# Mutating a minibinder against Helicobacter PhnH

The target is PhnH from Helicobacter, a protein of the C-P lyase system that bacteria use to break down phosphonates.

Target sequence: MSKDLTYLNRHNFRAICNALAMPGTSHKIQKAFDSYTLAIASTLLYSEVSFINLTDSDFYLLNNICNAKLENIENADYIFTHNIDSNMISSIKKGSFKDPEFSASIIYCYGLNTPLFEYRLKGAGIDGESMQKYPLDNEIIKEILKHNANFPMGFELYCLNTQNGEILALSRTTKLEAV

The site centres on a hydrophobic helical face made of target F13, I16, C17, L20 and A21. One flank is more polar, with target Y46, E48, Y78 and the backbone of L44 available for hydrogen bonds. Elsewhere around the rim, target loops present F97, F151, P152 and the positively charged R172.

The binder is a 74-residue helical miniprotein with this starting sequence: MERIKEQLEFLKEKKEEGRIYFSDKLAAVKLLKRALQYYEENESEEAREIVEEVEEFAREVLGEDFEEVIERIR

Modelled complex:
Amino acid sequence: MSKDLTYLNRHNFRAICNALAMPGTSHKIQKAFDSYTLAIASTLLYSEVSFINLTDSDFYLLNNICNAKLENIENADYIFTHNIDSNMISSIKKGSFKDPEFSASIIYCYGLNTPLFEYRLKGAGIDGESMQKYPLDNEIIKEILKHNANFPMGFELYCLNTQNGEILALSRTTKLEAV
Amino acid sequence: MERIKEQLEFLKEKKEEGRIYFSDKLAAVKLLKRALQYYEENESEEAREIVEEVEEFAREVLGEDFEEVIERIR
Repeated sequence: MSKDLTYLNRHNFRAICNALAMPGTSHKIQKAFDSYTLAIASTLLYSEVSFINLTDSDFYLLNNICNAKLENIENADYIFTHNIDSNMISSIKKGSFKDPEFSASIIYCYGLNTPLFEYRLKGAGIDGESMQKYPLDNEIIKEILKHNANFPMGFELYCLNTQNGEILALSRTTKLEAV
Repeated sequence: MERIKEQLEFLKEKKEEGRIYFSDKLAAVKLLKRALQYYEENESEEAREIVEEVEEFAREVLGEDFEEVIERIR
């Protein structure tokens, strides 16, 4: 792995980690392989995790470096996608009673024309009330929150703006209310 | 609660074997958030001890560069 890629992955991990720790705060990653989608994949994927790519980005060359396992949507650790719907939310793994760490993370790679919706946030890492716009409508957000209410099971969501590299997270402990 | 302990031991085993990468560090952060949520819902001495154990592990794997992340989660 090149020295430049190692430094970039550490920078991008810090952004991802801060986004998860402080939901509703926006953090910015840097491109790798001329792509924000491939950049976040480069940081997260390695030989002990699995993924499915439902984006228009080509993961072939990247995965020769990362050596992550290809899986179907039901078994993947990471789902890279341009779209989220009810079937996806229902199909991805949320962990089991014995192994809650086997939950999925969705990397939602959205574009310039994706509508933004405003929400009031509450939960761990949020002091009082906070307002943030997410690229998912309230119907989808309610379904995500429903699945994440089944503690300790659930999943994490990362919203990545493919135009500017901004990342927002919705951890399984975060609550959103439409404004 | 027992599931949080089991996940912690799984990650500790990976660390002992030198198999901690960025996704595993992220898993430690997620586990800490779950432990804190559990403690908020079940404020017992046992739950507090679990938060402390998970936090100690998370600090260890994330290092000093991410100390602010850990403090903000609390």

Its second helix runs across the site, setting F22, L26 and V29 against the hydrophobic face. The first helix and the loop after it reach target F97, E101 and E48, while the C-terminal part lies along target R14, C17, A21 and M22.

Nothing here is measured in the laboratory: the structures and all effects on binding are a model's predictions. Each round mutates the reference, meaning the best design so far, and is judged against it. Mutations always refer to binder residues.

## Round 1: S23->A

S23->A is predicted to destabilize the complex strongly. The serine, near the start of the binder's second helix, hydrogen-bonds to the backbone of target L44 and to target Y78. Alanine can make neither bond and simply rests against target Y46, while binder L62 loses touch with target F13. The hydroxyl probably helps fix this end of the helix on the target. The starting design remains the reference.

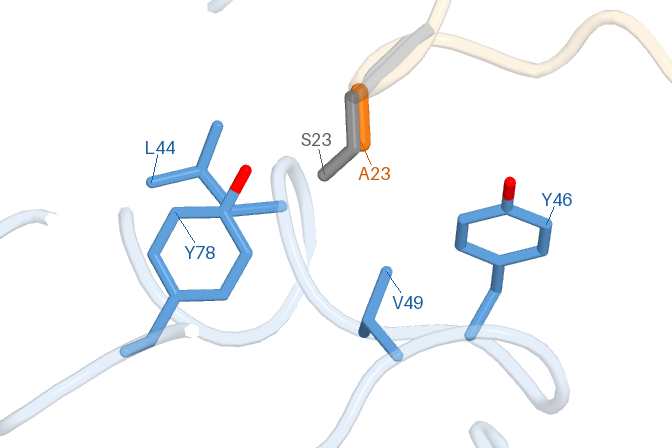
S23->A beside target L44, Y46 and Y78, with the old side chain in gray, the new one in orange and target residues in blue. Here and below, any dashes link polar atoms that lie close in one sampled model; the text counts only contacts that most of the models share.

## Round 2: F22->K + R34->E

Together, F22->K + R34->E are predicted to be very harmful, and both are dropped. Binder F22 nestles among target N9, R10, F13 and T43, and binder R34 lies against the like-charged target R172. The mutant cannot be placed reliably, so there are no new contacts to read. Glutamate ought to suit a neighbouring arginine, which makes the loss of the aromatic ring my first suspect, but the pair does not separate the two.

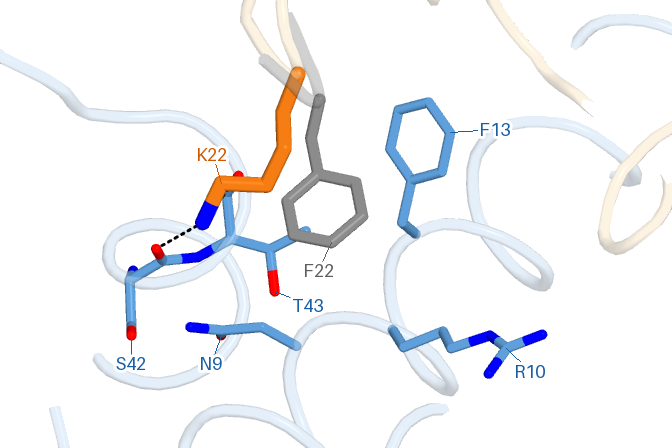
F22->K among target N9, R10, F13 and T43.

## Round 3: L26->M + V29->F + F66->V

The prediction for L26->M + V29->F + F66->V is a greatly destabilized complex. All three positions cover the hydrophobic helix: binder L26 touches target F13, I16, C17 and L20, binder V29 meets target L20, and binder F66 lies over target F13 and R14. No dependable binding mode emerges for the mutant. Its new residues are still nonpolar, so the trouble may be shape, with bulk added in one place and removed in another. None is kept.

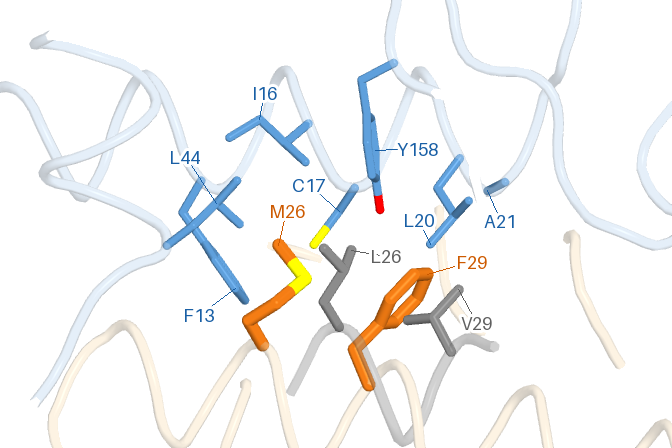
L26->M + V29->F facing target F13, I16, C17 and L20.

## Round 4: R19->H

On its own, R19->H is predicted to do severe harm. From the loop before the second helix, binder R19 forms a salt bridge with target E48. With histidine there, the position of the whole binder becomes uncertain. Histidine is shorter and mostly neutral, so the likely inference is that this spot needs arginine's reach and charge. R19 stays.

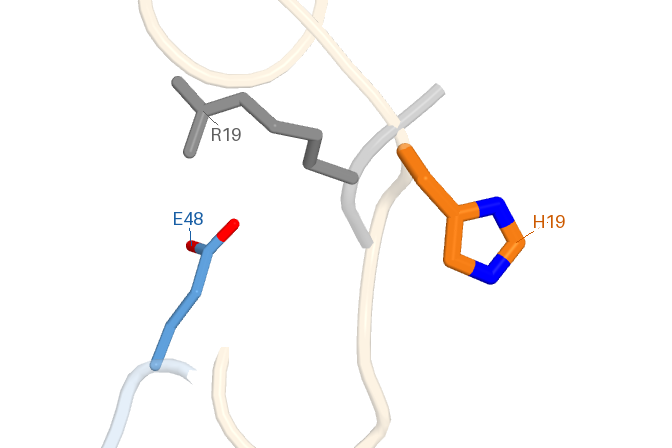
R19->H next to target E48.

## Round 5: L26->I

L26->I is predicted to be harmless, though no gain. Isoleucine holds on to target F13 and I16 but gives up leucine's contacts with target C17 and L20. Elsewhere, binder S23 parts from target Y78 and binder R34 from target R172, while binder R3 picks up target P152 and binder Y21 reaches target M1 and T43. These shifts may cancel, and they hint that the serine's bond to Y78 is dispensable. The reference keeps leucine.

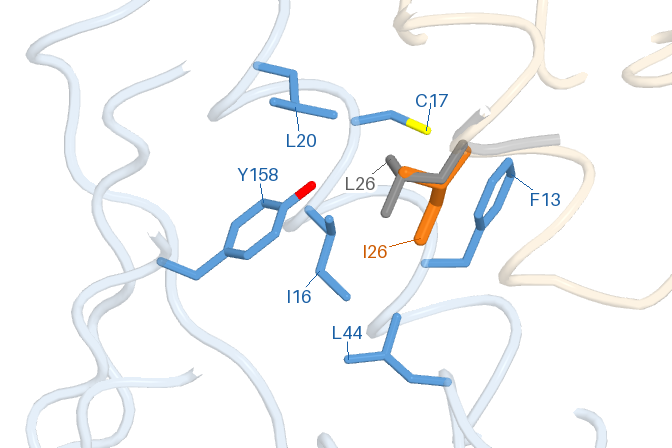
L26->I against target F13, I16, C17 and L20.

## Round 6: F22->Y + R34->K

F22->Y + R34->K is predicted to stabilize the complex, and it becomes the reference. Tyrosine occupies the same niche among target N9, R10, F13 and T43, where a ring with a hydroxyl plausibly suits the partly polar surroundings. Lysine still sits near the positive target R172 but also touches target F151. Binder Q7 gains a hydrogen bond to the backbone of target E101, while binder D65 loses its salt bridge to target R10. Either mutation, or both, could account for the gain.

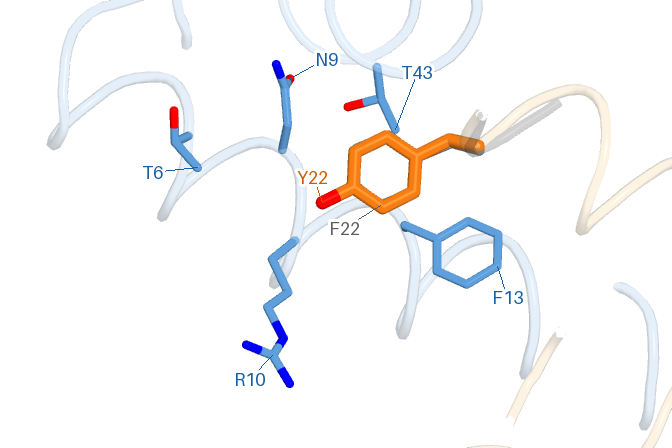
F22->Y surrounded by target N9, R10, F13 and T43.

## Round 7: Y22->Q + K25->R + L62->A

A large destabilization is predicted for Y22->Q + K25->R + L62->A, so the reference is unchanged. All three original side chains touch target F13, and the mutant has no trustworthy placement. Removing a ring and trimming a leucine would be expected to uncover that phenylalanine, although the damage cannot be assigned to any one mutation.

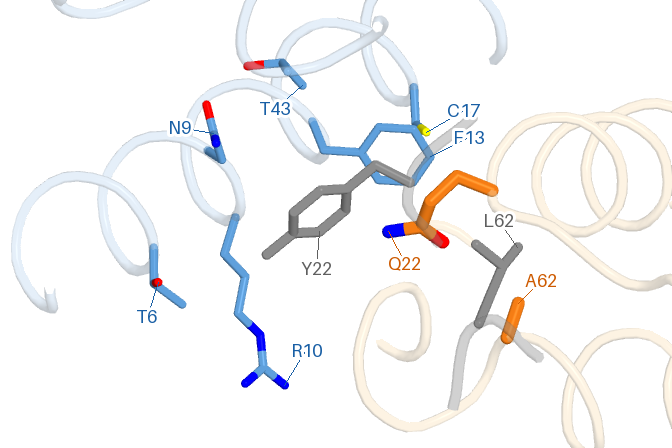
Y22->Q + L62->A around target R10, F13 and T43.

## Round 8: Q7->K + L26->I

Q7->K + L26->I is predicted to be harmful and is set aside. In the first helix, lysine retains glutamine's hydrogen bond to the backbone of target E101 but brings a positive charge near target R172. Isoleucine again falls short of target L20. Binder K30 also loses its bonds to target S105 and E156, and binder S23 its bond to target Y78. Since L26->I alone is tolerated in round 5, suspicion falls on the lysine, with the caveat that the reference has changed in between.

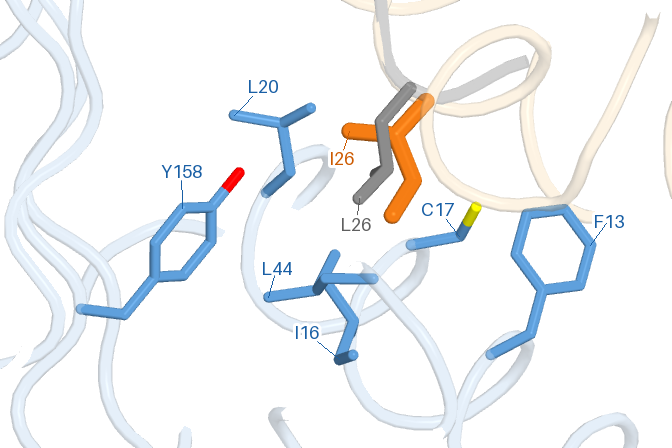
L26->I with target F13, I16, C17 and L20 nearby.

## Round 9: I73->M

I73->M leaves the predicted stability about where it is. Near the binder's C-terminus, both isoleucine and methionine lean on target A21, and binder V69 slips away from that alanine at no evident cost. Either hydrophobic side chain seems adequate at this edge, and isoleucine is retained.

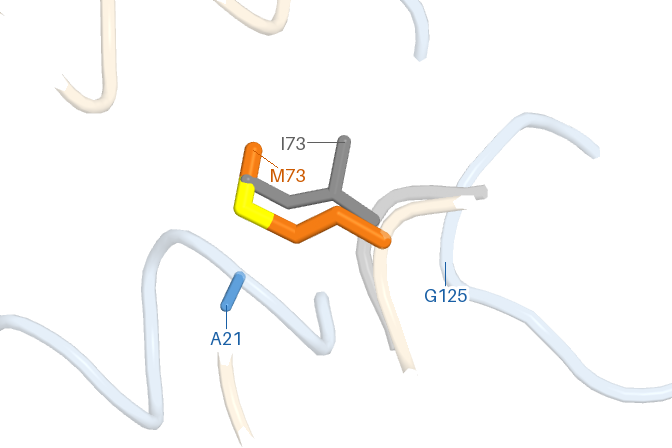
I73->M near target A21 and G125.

## Round 10: S23->P + L26->V + Y38->E

Combining S23->P + L26->V + Y38->E is predicted to be highly harmful. The model finds no convincing way to seat this binder, so the old contacts are our only guide. Proline lacks the hydroxyl that bonds to target L44 and Y78, valine has less reach toward target F13, I16 and L20, and glutamate puts a charge where a ring meets target F151. Any of these could contribute, and all are discarded.

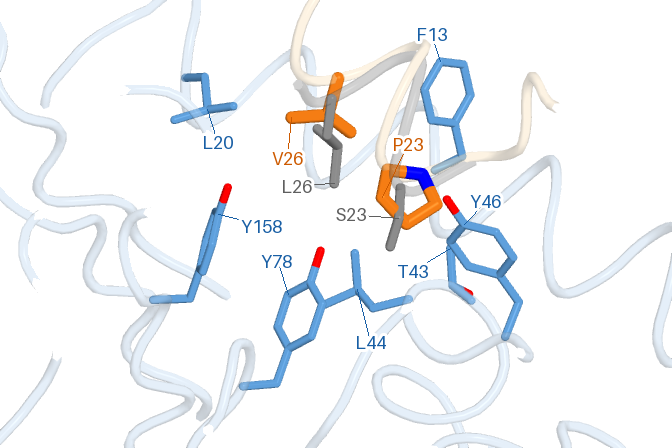
S23->P + L26->V alongside target F13, L20, L44 and Y78.

## Round 11: Y21->Q

The single mutation Y21->Q is predicted to be helpful and is carried forward. This loop residue lies against target Y46 before and after, so the contact apparently needs no aromatic ring. Farther away, binder D65 regains its salt bridge to target R10 and bonds through its backbone to target R14. A small settling of the binder is possible, but the local contacts do not explain the gain.

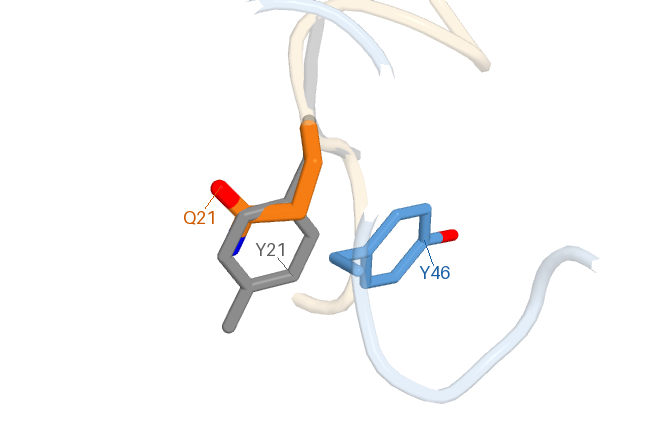
Y21->Q beside target Y46.

## Round 12: K34->G

K34->G is predicted to destabilize the complex. In the current reference, the lysine stretches along target F151, P152 and R172, whereas glycine only grazes target F151 and T173. Nearby, binder K33 loses target S171, and binder Q37 its hydrogen bond to the backbone of target N148. Lost packing and glycine's poor helix propensity probably outweigh any relief from removing a charge near R172. The lysine stays.

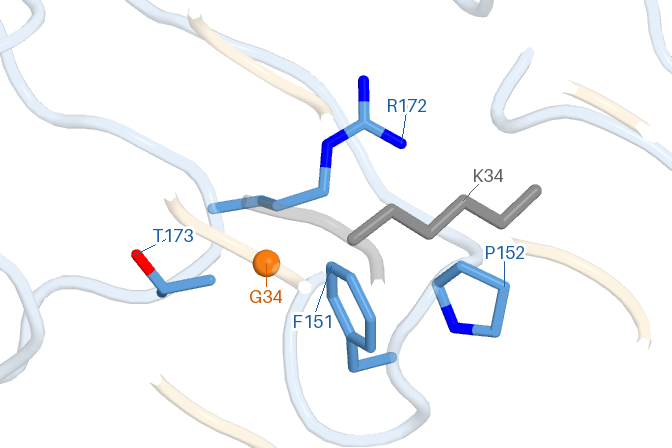
K34->G opposite target F151, P152, R172 and T173.

## Round 13: R3->E + Q37->E

For R3->E + Q37->E, the predicted effect is neutral, and the pair is not adopted. Binder R3 hydrogen-bonds to the backbone of target F97 and K98, while glutamate leaves that loop and touches target P152. At binder position 37, hydrogen bonds to target N148 and R172 give way to a salt bridge with R172. The new charge pair may offset the lost bonds, or both changes may matter little.

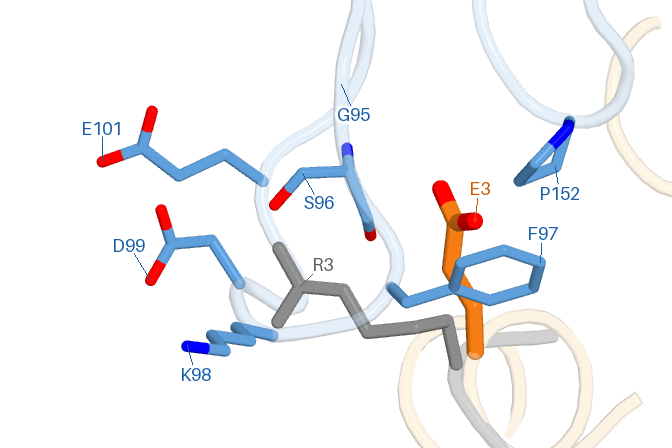
R3->E near target F97, K98, D99 and P152.

## Round 14: K30->I + K34->G

K30->I + K34->G comes out as harmless in the prediction, and the reference stands. In the middle of the second helix, isoleucine gives up lysine's hydrogen bonds to target S103 and S105 and its salt bridge to target E156, though it still touches that glutamate. Glycine makes only glancing contact with target F151. Because K34->G alone is predicted to harm this same reference, K30->I appears to compensate, for reasons the contacts do not reveal.

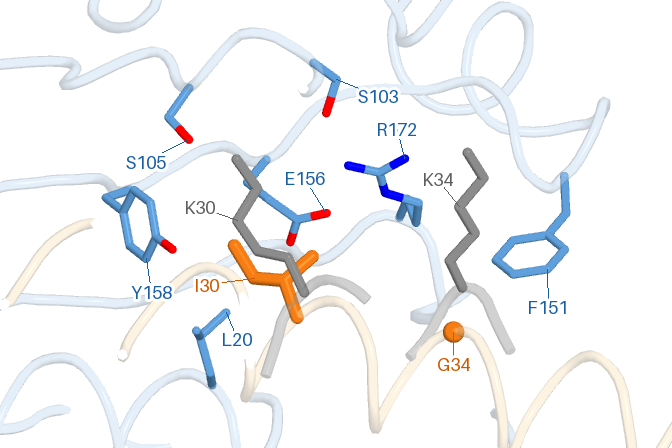
K30->I + K34->G with target L20, S105, F151, E156 and R172.

## Round 15: R3->Y + K30->I + R72->N

R3->Y + K30->I + R72->N is predicted to stabilize the complex, and all three enter the reference. Tyrosine trades arginine's backbone hydrogen bonds for contact with the rings of target F97 and P152, and neighbouring binder I4 now reaches target F151. Isoleucine at position 30 exchanges the lysine's polar bonds for contact with target L20 while staying against target E156. In the fourth helix, asparagine touches target M22 just as arginine does. Added nonpolar contact is a reasonable explanation, and round 14 lends support to K30->I, but the individual shares are unknown.

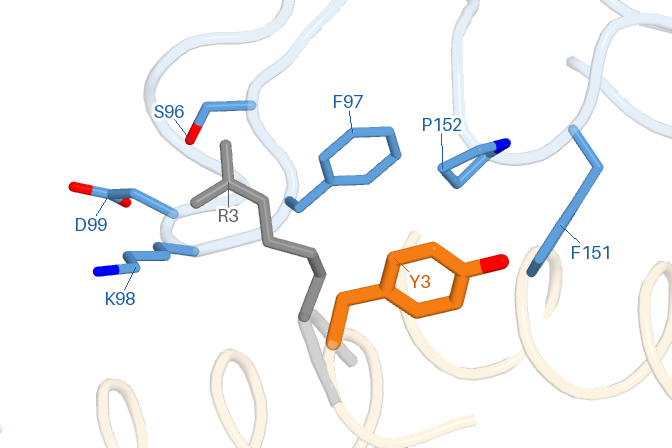
R3->Y among target F97, K98, F151 and P152.

## The resulting design: R3->Y + Y21->Q + F22->Y + K30->I + R34->K + R72->N

The best design is that of round 15, which also carries the mutations from rounds 6 and 11. It is predicted to form a much more stable complex than the starting design.

Final sequence: MEYIKEQLEFLKEKKEEGRIQYSDKLAAVILLKKALQYYEENESEEAREIVEEVEEFAREVLGEDFEEVIENIR

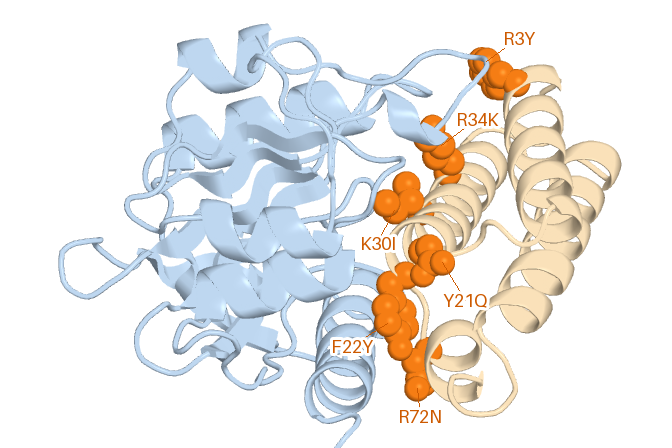
The whole final complex, with the target in pale blue, the binder in pale orange and side chains that differ from the start as orange spheres.

## What PhnH wants from a binder

The predictions favor a helix that closely covers target F13, I16, C17 and L20. That means an aromatic residue at binder position 22 and leucine or isoleucine at 26, supported by binder V29, L62 and F66. Every variant that removes the ring or substantially reshapes this cluster fares badly, although each carries several mutations.

The clearest single-residue evidence lies on the polar flank. The model favors serine at binder position 23, hydrogen-bonded to the backbone of target L44, and arginine at 19, paired with target E48. Between them, at binder position 21, it prefers glutamine to tyrosine.

Toward target F97, F151 and P152, the favored design has tyrosine at binder position 3 and lysine at 34, along with isoleucine at 30 beside target L20, each adopted as part of a combination. Binder position 73 accepts either isoleucine or methionine.

The predictions argue against losing the hydroxyl at binder position 23 or the long cation at 19, and against glycine at 34 on its own. More tentatively, they discourage a positive charge at binder position 7, close to target R172.